# Designing a minibinder against peptide deformylase

This site asks a binder to combine several kinds of chemistry. An exposed strand edge offers backbone hydrogen bonds, hydrophobic side chains beside it need covering, and nearby glutamates and histidines need water or polar partners. The target is a peptide deformylase from Bacillales, possibly a single domain of it, and the binder has 70 residues. All structures and binding outcomes here are computed, not measured.

Target sequence: MCVIYLVDEHGIEHEYFFINPKIIRESVHKIYLPQGEGCLSVDRPIYGIVPRNERITVKYKNLYGEEKILKLKGHASIVAQHEIDHLNGVMFFEHIDKVSPLSPPNNATSIY

Starting binder: SSYEMIEISLDQLERILREGILPPSERRRFTRLVRRARAAGGADSISFLIPEESAEALFRALRELAEQNQ

Here is the predicted structure of the unmutated complex.
């Protein structure tokens, strides 16, 4: 299970409790946080660009055991992909280009 | 506003809520969230993705803890 706390661009709080989440659909277009996904780390302020799918569809169970399907985009899509990776033993830095870590792919746009 | 992504353990967050200086609204908000996460079980941390200005005191407390551990 993962627990996510998000404040969207309208200032609205979202609390996601995902039991056994699985991405069942993903967009071709990629987005990334300009500061990276480990920006509060004191040893490296920028770890590199982590490309994420701009839009995803997540299948999961909620706290009541109900199966849900949720479409996420933007920041919600990024943090959900980050956490689903963690549940699968994948760390964010595994997605960073080893040769050009600060260069975004051509199909990725920044999201602030 | 720049978004900040950070994963905070429930133990660390509870320590900040107990020992840190937070506005009452942030303390209530995150205490409720931690209680929900504890009650749900199956997670030992919460992943935050928020604008820095939405929880300035929390981020300050986290930075202070990181400095103490260096």
């Amino acid at each position: 299970m993962c627990v996510i706390y998000l404040v969207d661009e309208h200032g609205i709080e979202h609390e996601y409790f995902f039991i056994n989440p699985k991405i069942i659909r993903e967009s071709v277009h990629k987005i990334y946080l300009p500061q990276g996904e480990g920006c509060l780390s004191v040893d490296r302020p920028i770890y590199g660009i982590v490309p994420r799918n701009e839009r995803i569809t997540v299948k999961y169970k909620n706290l009541y055991g109900e199966e849900k399907i949720l479409k996420l985009k933007g920041h919600a899509s990024i943090v959900a992909q980050h956490e689903i990776d963690h549940l699968n033993g994948v760390m964010f830095f595994e997605h960073i280009d080893k040769v050009s870590p600060l260069s975004p792919p051509n199909n990725a746009t920044s999201i602030y | 506003s720049s978004y900040e992504m950070i994963e905070i353990s429930l133990d660390q967050l509870e320590r900040i809520l107990r020992e840190g200086i937070l506005p009452p609204s942030e303390r209530r908000r995150f205490t409720r969230l931690v209680r929900r996460a504890r009650a749900a079980g199956g997670a030992d941390s919460i992943s935050f993705l928020i604008p820095e200005e939405s929880a300035e005191a929390l981020f300050r407390a986290l930075r202070e803890l990181a400095e103490q551990n260096q």

Initially, the binder's strand 2 pairs with the target strand spanning V3 to V7. Its strand 1 reaches toward target V79, H82 and L40, while helix 2 faces target E13, E15 and F17. Mutations always refer to the binder, and each mutant is compared with the baseline, the best design so far.

## The binder's N-terminus and strands

What do you predict S2→H, Y3→H and E4→H do to target engagement?

Result: Engagement is probably stronger. In the opening loop, H2 keeps serine's hydrogen bond to target Q35 and also rests against Q35 and Y112. In strand 1, H3 trades tyrosine's bonds to the target's D8 and E9 backbone for bonds to Y112. H4 hydrogen-bonds to target Q35 and touches L40, both of which glutamate only grazed. Histidine offers a flat surface and polar atoms together, which may suit this mixed patch, though no mutation can be credited alone. This mutant becomes the baseline.

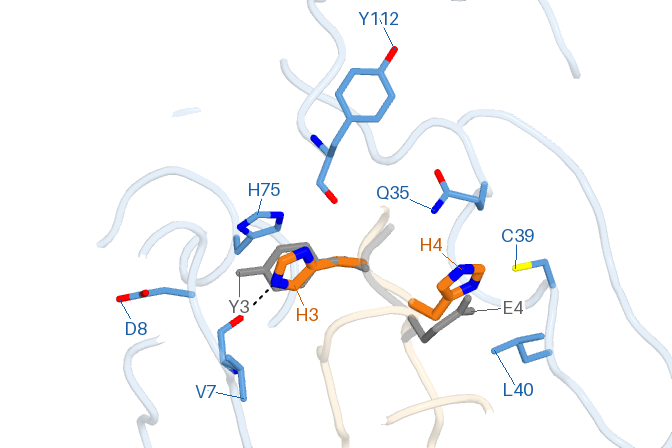
Y3→H and E4→H near target V7, Q35, L40, H75 and Y112, with old side chains gray, new ones orange and target residues blue. In every panel, a dashed line is a polar contact in that particular model; the discussion ignores those that don't recur across predictions.

How would you rate A37→L, I46→M and L49→V for binding?

Result: Very harmful, most likely, and the model cannot place the binder reliably. Binder A37 in helix 2 and I46 in strand 2 lie by target V3, while L49, also in strand 2, covers target L6, H75 and V79. Valine may be too short for that patch, but without a dependable structure the cause stays open.

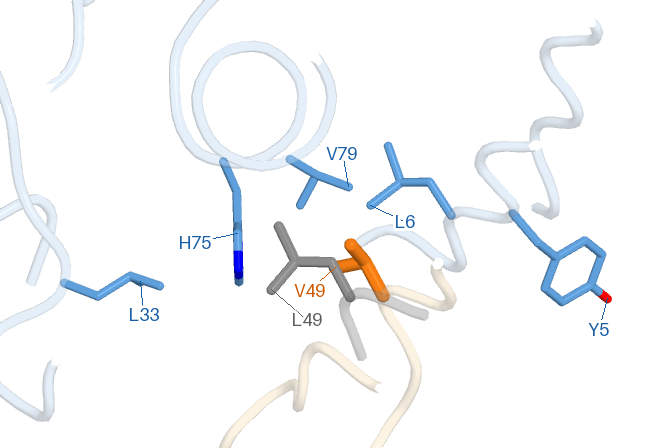
L49→V near target L6, H75 and V79.

Do I46→V, S47→A, I50→L and F59→R bring stronger binding than the baseline's?

Result: No, predicted binding is about the same. In strand 2, V46 still meets target V3, A47 keeps the backbone pairing but loses serine's bond to target E83, and L50 retains target Y5 but not V7. R59 in helix 3 abandons target L40 and V42. These contacts may be dispensable, or offset as binder E7 reaches target H86 and binder I8 reaches L40. The baseline stays.

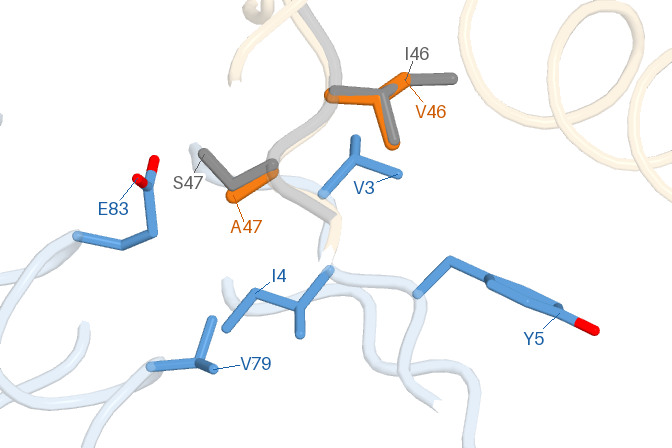
S47→A and I46→V near target V3, Y5 and E83.

Does binding get better or worse with E7→F, A43→W and L49→Y?

Result: Much worse, most likely, with no trustworthy bound arrangement. Binder E7 in strand 1 only brushes target H86, and loop residue A43 only brushes target M1 and V3. Large rings there, or in place of L49 against target L6, H75 and V79, may demand more room than exists.

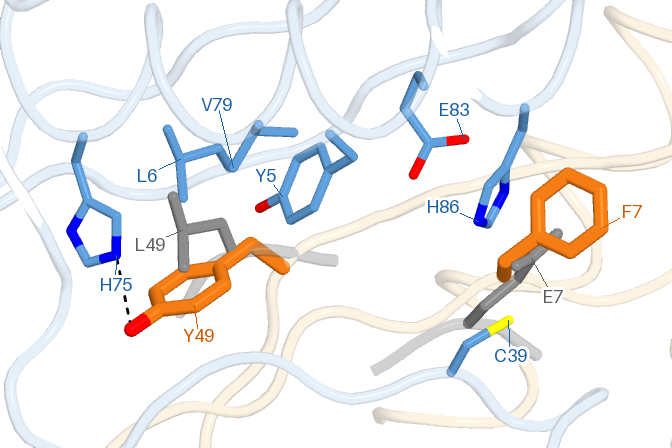
L49→Y and E7→F near target L6, H75, V79, E83 and H86.

Do M5→Y, L49→Y and I50→M leave affinity intact?

Result: No, predicted affinity drops sharply. Tyrosine at strand 1 position 5 loses methionine's contact with target E37 but hydrogen-bonds to E83. Y49 adds a bond to target H75, and M50 keeps isoleucine's contacts. Meanwhile binder H2 leaves target Q35, and H3 leaves H75. The rigid rings may displace their neighbors, so that the new hydrogen bonds bring no net gain.

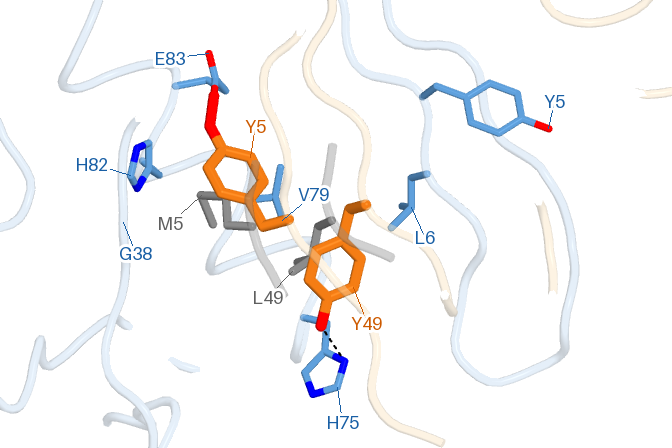
L49→Y and M5→Y near target H75, V79, H82 and E83.

## Helix 2 and the hydrophobic patch

Is the combination of H2→L, R29→M and R36→F an upgrade on the baseline?

Result: No, it is predicted to be a large downgrade. L2 cannot hydrogen-bond to target Q35 as histidine does. In helix 2, M29 gives up the salt bridge to target E13, and F36 exchanges the bridge to E15 for packing against V3, E15 and F17. Replacing charged partners with hydrophobic ones plausibly leaves these glutamates poorly compensated.

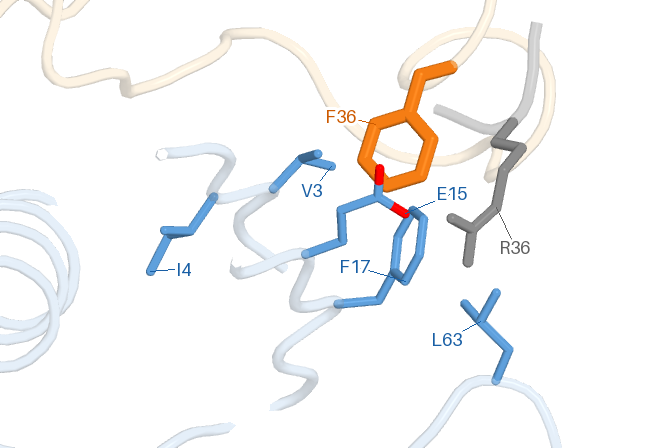
R36→F near target V3, E15 and F17.

Predict the consequence of E26→M, F30→L, L49→M and F59→Q for target engagement.

Result: Engagement is probably stronger. M49 keeps the strand pairing and leucine's contacts, and extends to target L33 and I78. Binder M5 now reaches I78 too. In helix 2, position 26 has no lasting target contact before or after, and L30 loses phenylalanine's contact with target Y5. Q59 retains target L40 but not V42. Methionine's long, flexible chain filling the hydrophobic patch is a plausible explanation, although it is not tested alone. All four mutations enter the baseline.

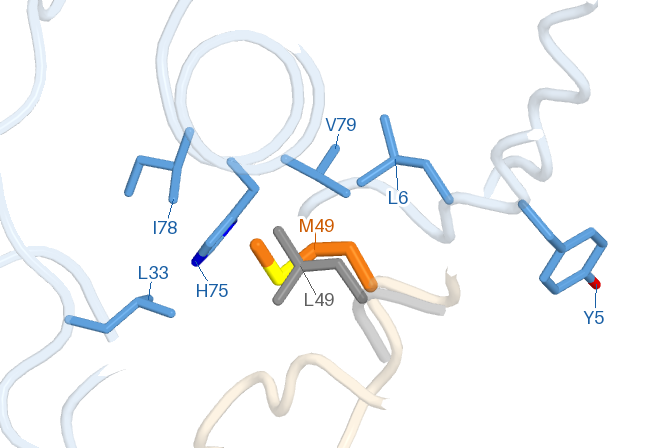
L49→M near target L6, L33, H75, I78 and V79.

Rate M5→S, I46→D, S47→A and F48→L as a modification to binding.

Result: Very harmful, most likely, and the docking becomes uncertain. Serine is probably too small to replace binder M5 against target E37, I78, V79 and H82. In strand 2, aspartate brings charge to a position facing target V3, A47 lacks the hydroxyl that bonded to target E83, and leucine replaces the ring against target Y5. S47→A appeared earlier in a neutral mutant, so the other mutations are likelier causes.

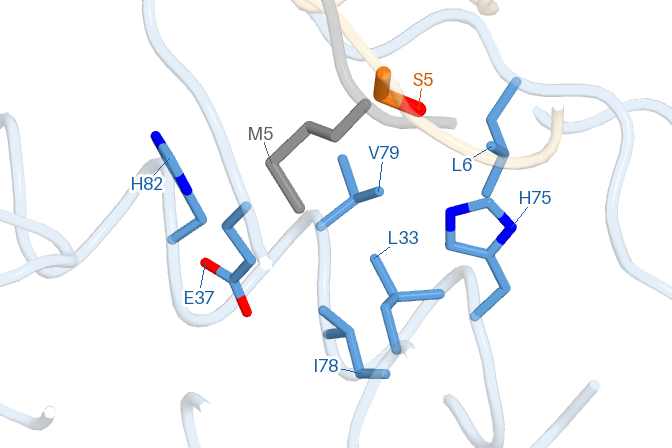
M5→S near target E37, I78, V79 and H82.

Do H4→Q, R32→I and A40→K strengthen binding over the baseline?

Result: No, binding is predicted to weaken greatly. Q4 only skims target Q35, as histidine also does in the current baseline. In helix 2, I32 loses the salt bridge to target E15, while K40 keeps alanine's contacts with target M1 and L63 but brings a charge to those hydrophobic residues. Either change could be costly. Binder M5, I6 and P51 also lose some packing.

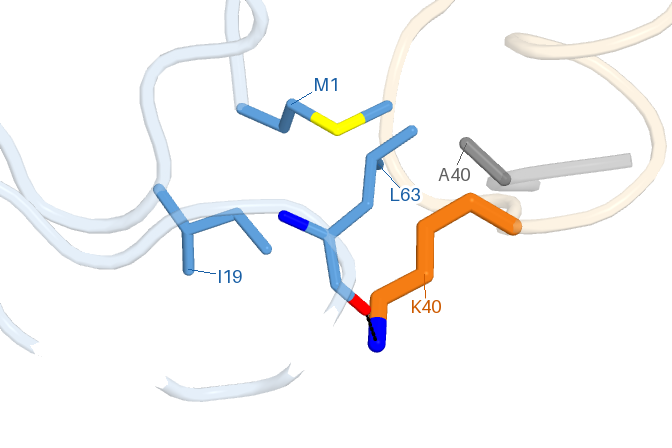
A40→K near target M1 and L63.

Is binding better or worse with H2→Y, H4→N, L33→R and S45→M?

Result: Much worse, most likely, and no reliable complex emerges. In the baseline, binder H2 touches target Y112, while H4 and strand 2 residue S45 make only glancing contact. Binder L33 in helix 2 lies against target Y5, E15 and F17. Arginine might seem a match for E15, but may fit poorly between the aromatic rings.

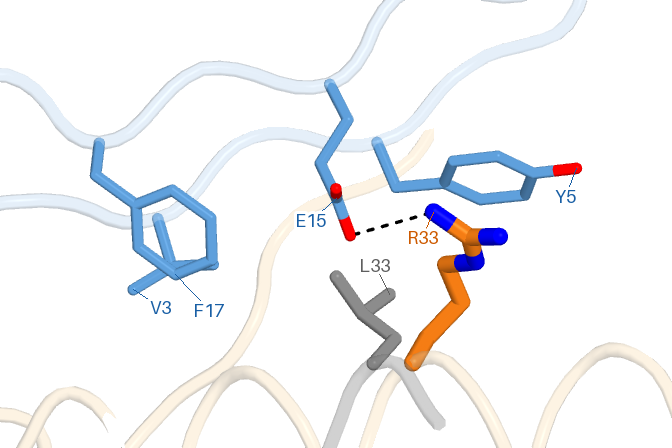
L33→R near target Y5, E15 and F17.

## Strand 1 and the rim of the site

Does affinity survive H3→F, I6→V and A37→L intact?

Result: No, predicted affinity falls steeply. F3 adds contact with target V7 and Y112 and a backbone bond to Q35, but loses histidine's bond to the V7 backbone. The shorter V6 in strand 1 no longer reaches target L40. L37 presses on target V3 and F17, which alanine only grazed, and may wedge helix 2 away, since binder A40 loses target M1.

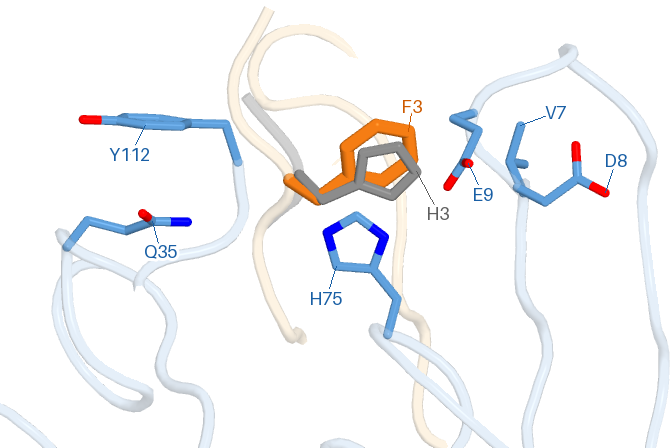
H3→F near target V7, H75 and Y112.

Would R36→A, A40→L and S47→Q be an upgrade for binding?

Result: No, the prediction is a downgrade. A36 still touches target F17 but forfeits the salt bridge to E15. Binder L40 adds contact with target F17, and Q47 preserves both the strand pairing and the bond to target E83. The missing bridge is the most visible loss, and extra hydrophobic contact apparently does not repay it.

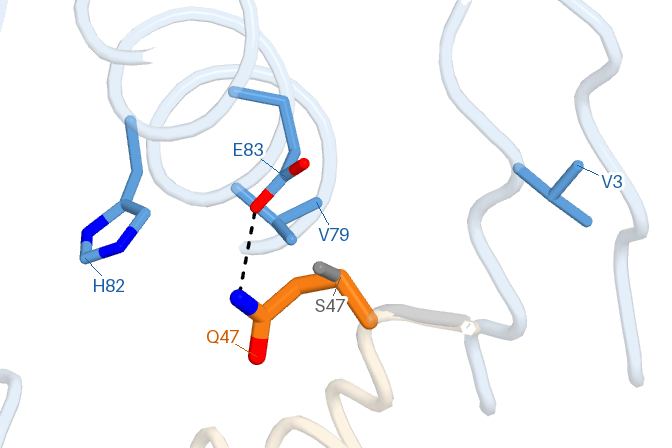
S47→Q near target V79, H82 and E83.

What do you expect M5→L, Q12→N, R32→M and A37→E to do to engagement?

Result: Engagement is probably far weaker, and the binder's placement is unresolved. Branched leucine may not reproduce methionine's fit against target I78, V79 and H82. M32 cannot form a salt bridge with target E15, and binder E37 puts an acid beside target V3 and F17. Binder Q12 in helix 1 has no regular target contact to lose.

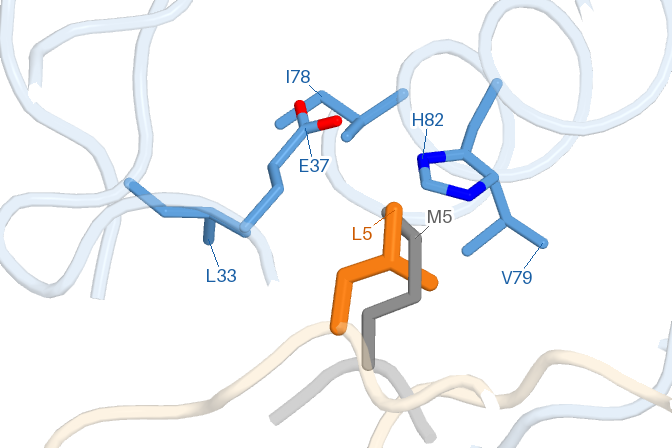
M5→L near target E37, I78, V79 and H82.

How do H3→D, R29→K, R32→Y and Q59→E rate for binding?

Result: Very harmful, most likely. D3 loses the bond to the target's V7 backbone, though its own backbone bonds to Q35. K29 forms salt bridges to target E13 and also E15, but Y32 gives up arginine's bridge to E15. E59 still touches target L40, while binder M49 slips off I78. Adding acids and removing an arginine may be unfavorable against this acidic surface.

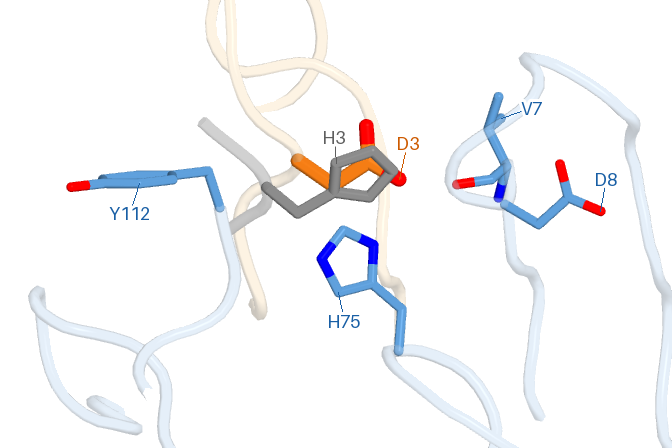
H3→D near target V7, D8, H75 and Y112.

## The flanks of the paired strands

Do I6→F, G42→A and F48→Y produce stronger binding than the baseline?

Result: No, predicted binding weakens. F6 still meets target L40, Y48 still meets target Y5, and loop residue A42 makes fuller contact with target M1 than glycine did. Binder A40 loses target L63, but the contacts otherwise do little to explain the decline.

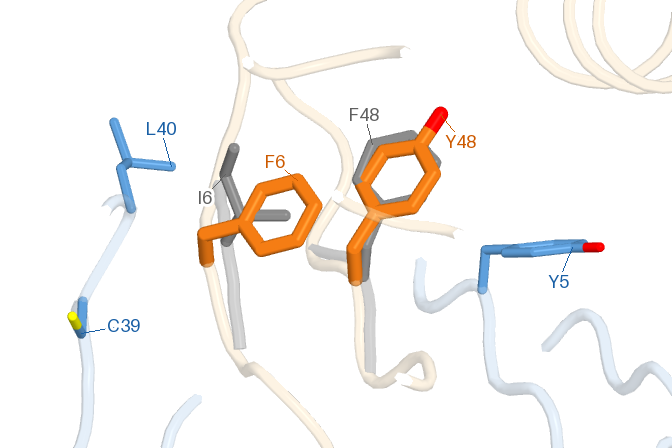
I6→F and F48→Y near target Y5, C39 and L40.

Do M5→D, E7→D and A37→S help or hurt the binder's hold on the target?

Result: They most likely hurt it badly, and no credible docked structure emerges. D5 replaces methionine with a short acid beside target I78, V79 and E37, probably a poor match in both shape and charge. D7 preserves a negative charge that lies near target E83 in the baseline, and S37 adds a hydroxyl by target V3 and F17.

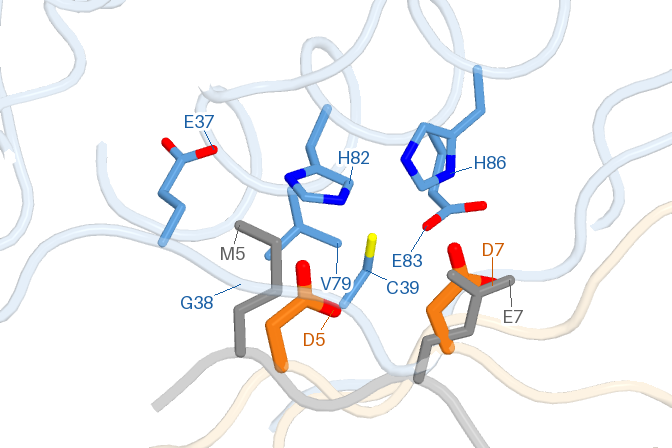
M5→D and E7→D near target E37, V79, H82 and E83.

Is affinity left intact by R32→W, R36→N and A37→V?

Result: No, a large drop is predicted. Both salt bridges from these helix 2 arginines to target E15 disappear. W32 finds no lasting partner, and N36 retains only target F17. V37 sits more closely against target V3 and F17, and binder E7 gains bonds to target H82 and H86, but these apparently cannot make up for the lost charge pairing.

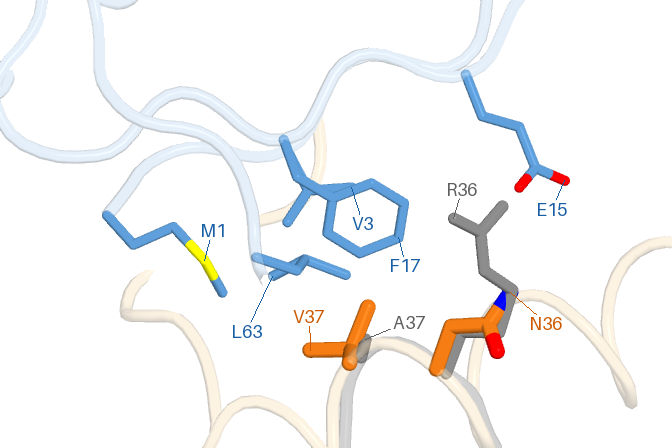
R36→N and A37→V near target V3, E15 and F17.

## What the site asks of a binder

The best design carries S2→H, Y3→H, E4→H, E26→M, F30→L, L49→M and F59→Q. It is predicted to bind better than the start, with a confidently modelled interface.

Final binder: SHHHMIEISLDQLERILREGILPPSMRRRLTRLVRRARAAGGADSISFMIPEESAEALQRALRELAEQNQ

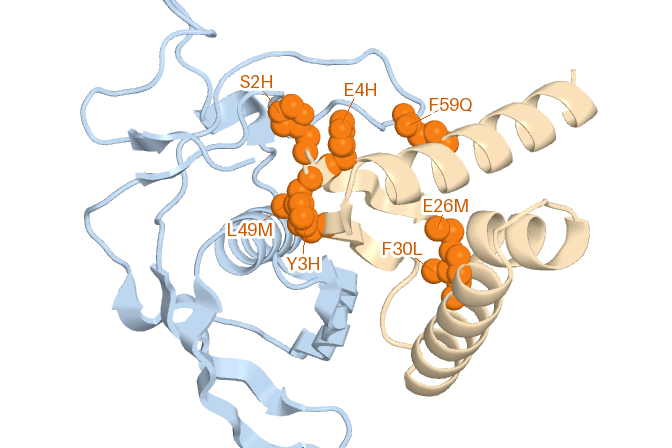
The final complex, with the target pale blue, the binder pale orange and side chains that differ from the start as orange spheres.

Every mutant combines several mutations, so preferences at single positions are inferences. The predictions favor a strand 2 that pairs with the target's V3 to V7 edge through binder positions 47 and 49, with hydrophobic side chains at 46, 48 and 50. They favor flexible methionines at binder positions 5 and 49, covering the patch around target I78 and V79. Histidines at binder positions 2 to 4 are favored as a group, and I6 covers target L40.

On helix 2, the predictions favor arginines at 29, 32 and 36 facing target E13 and E15, leucine at 33 against the aromatic rings, and alanines at 37 and 40. They disfavor tyrosine at 5 or 49, short polar residues at 5, larger side chains at 37, and exchanging the salt bridges for hydrophobic contact.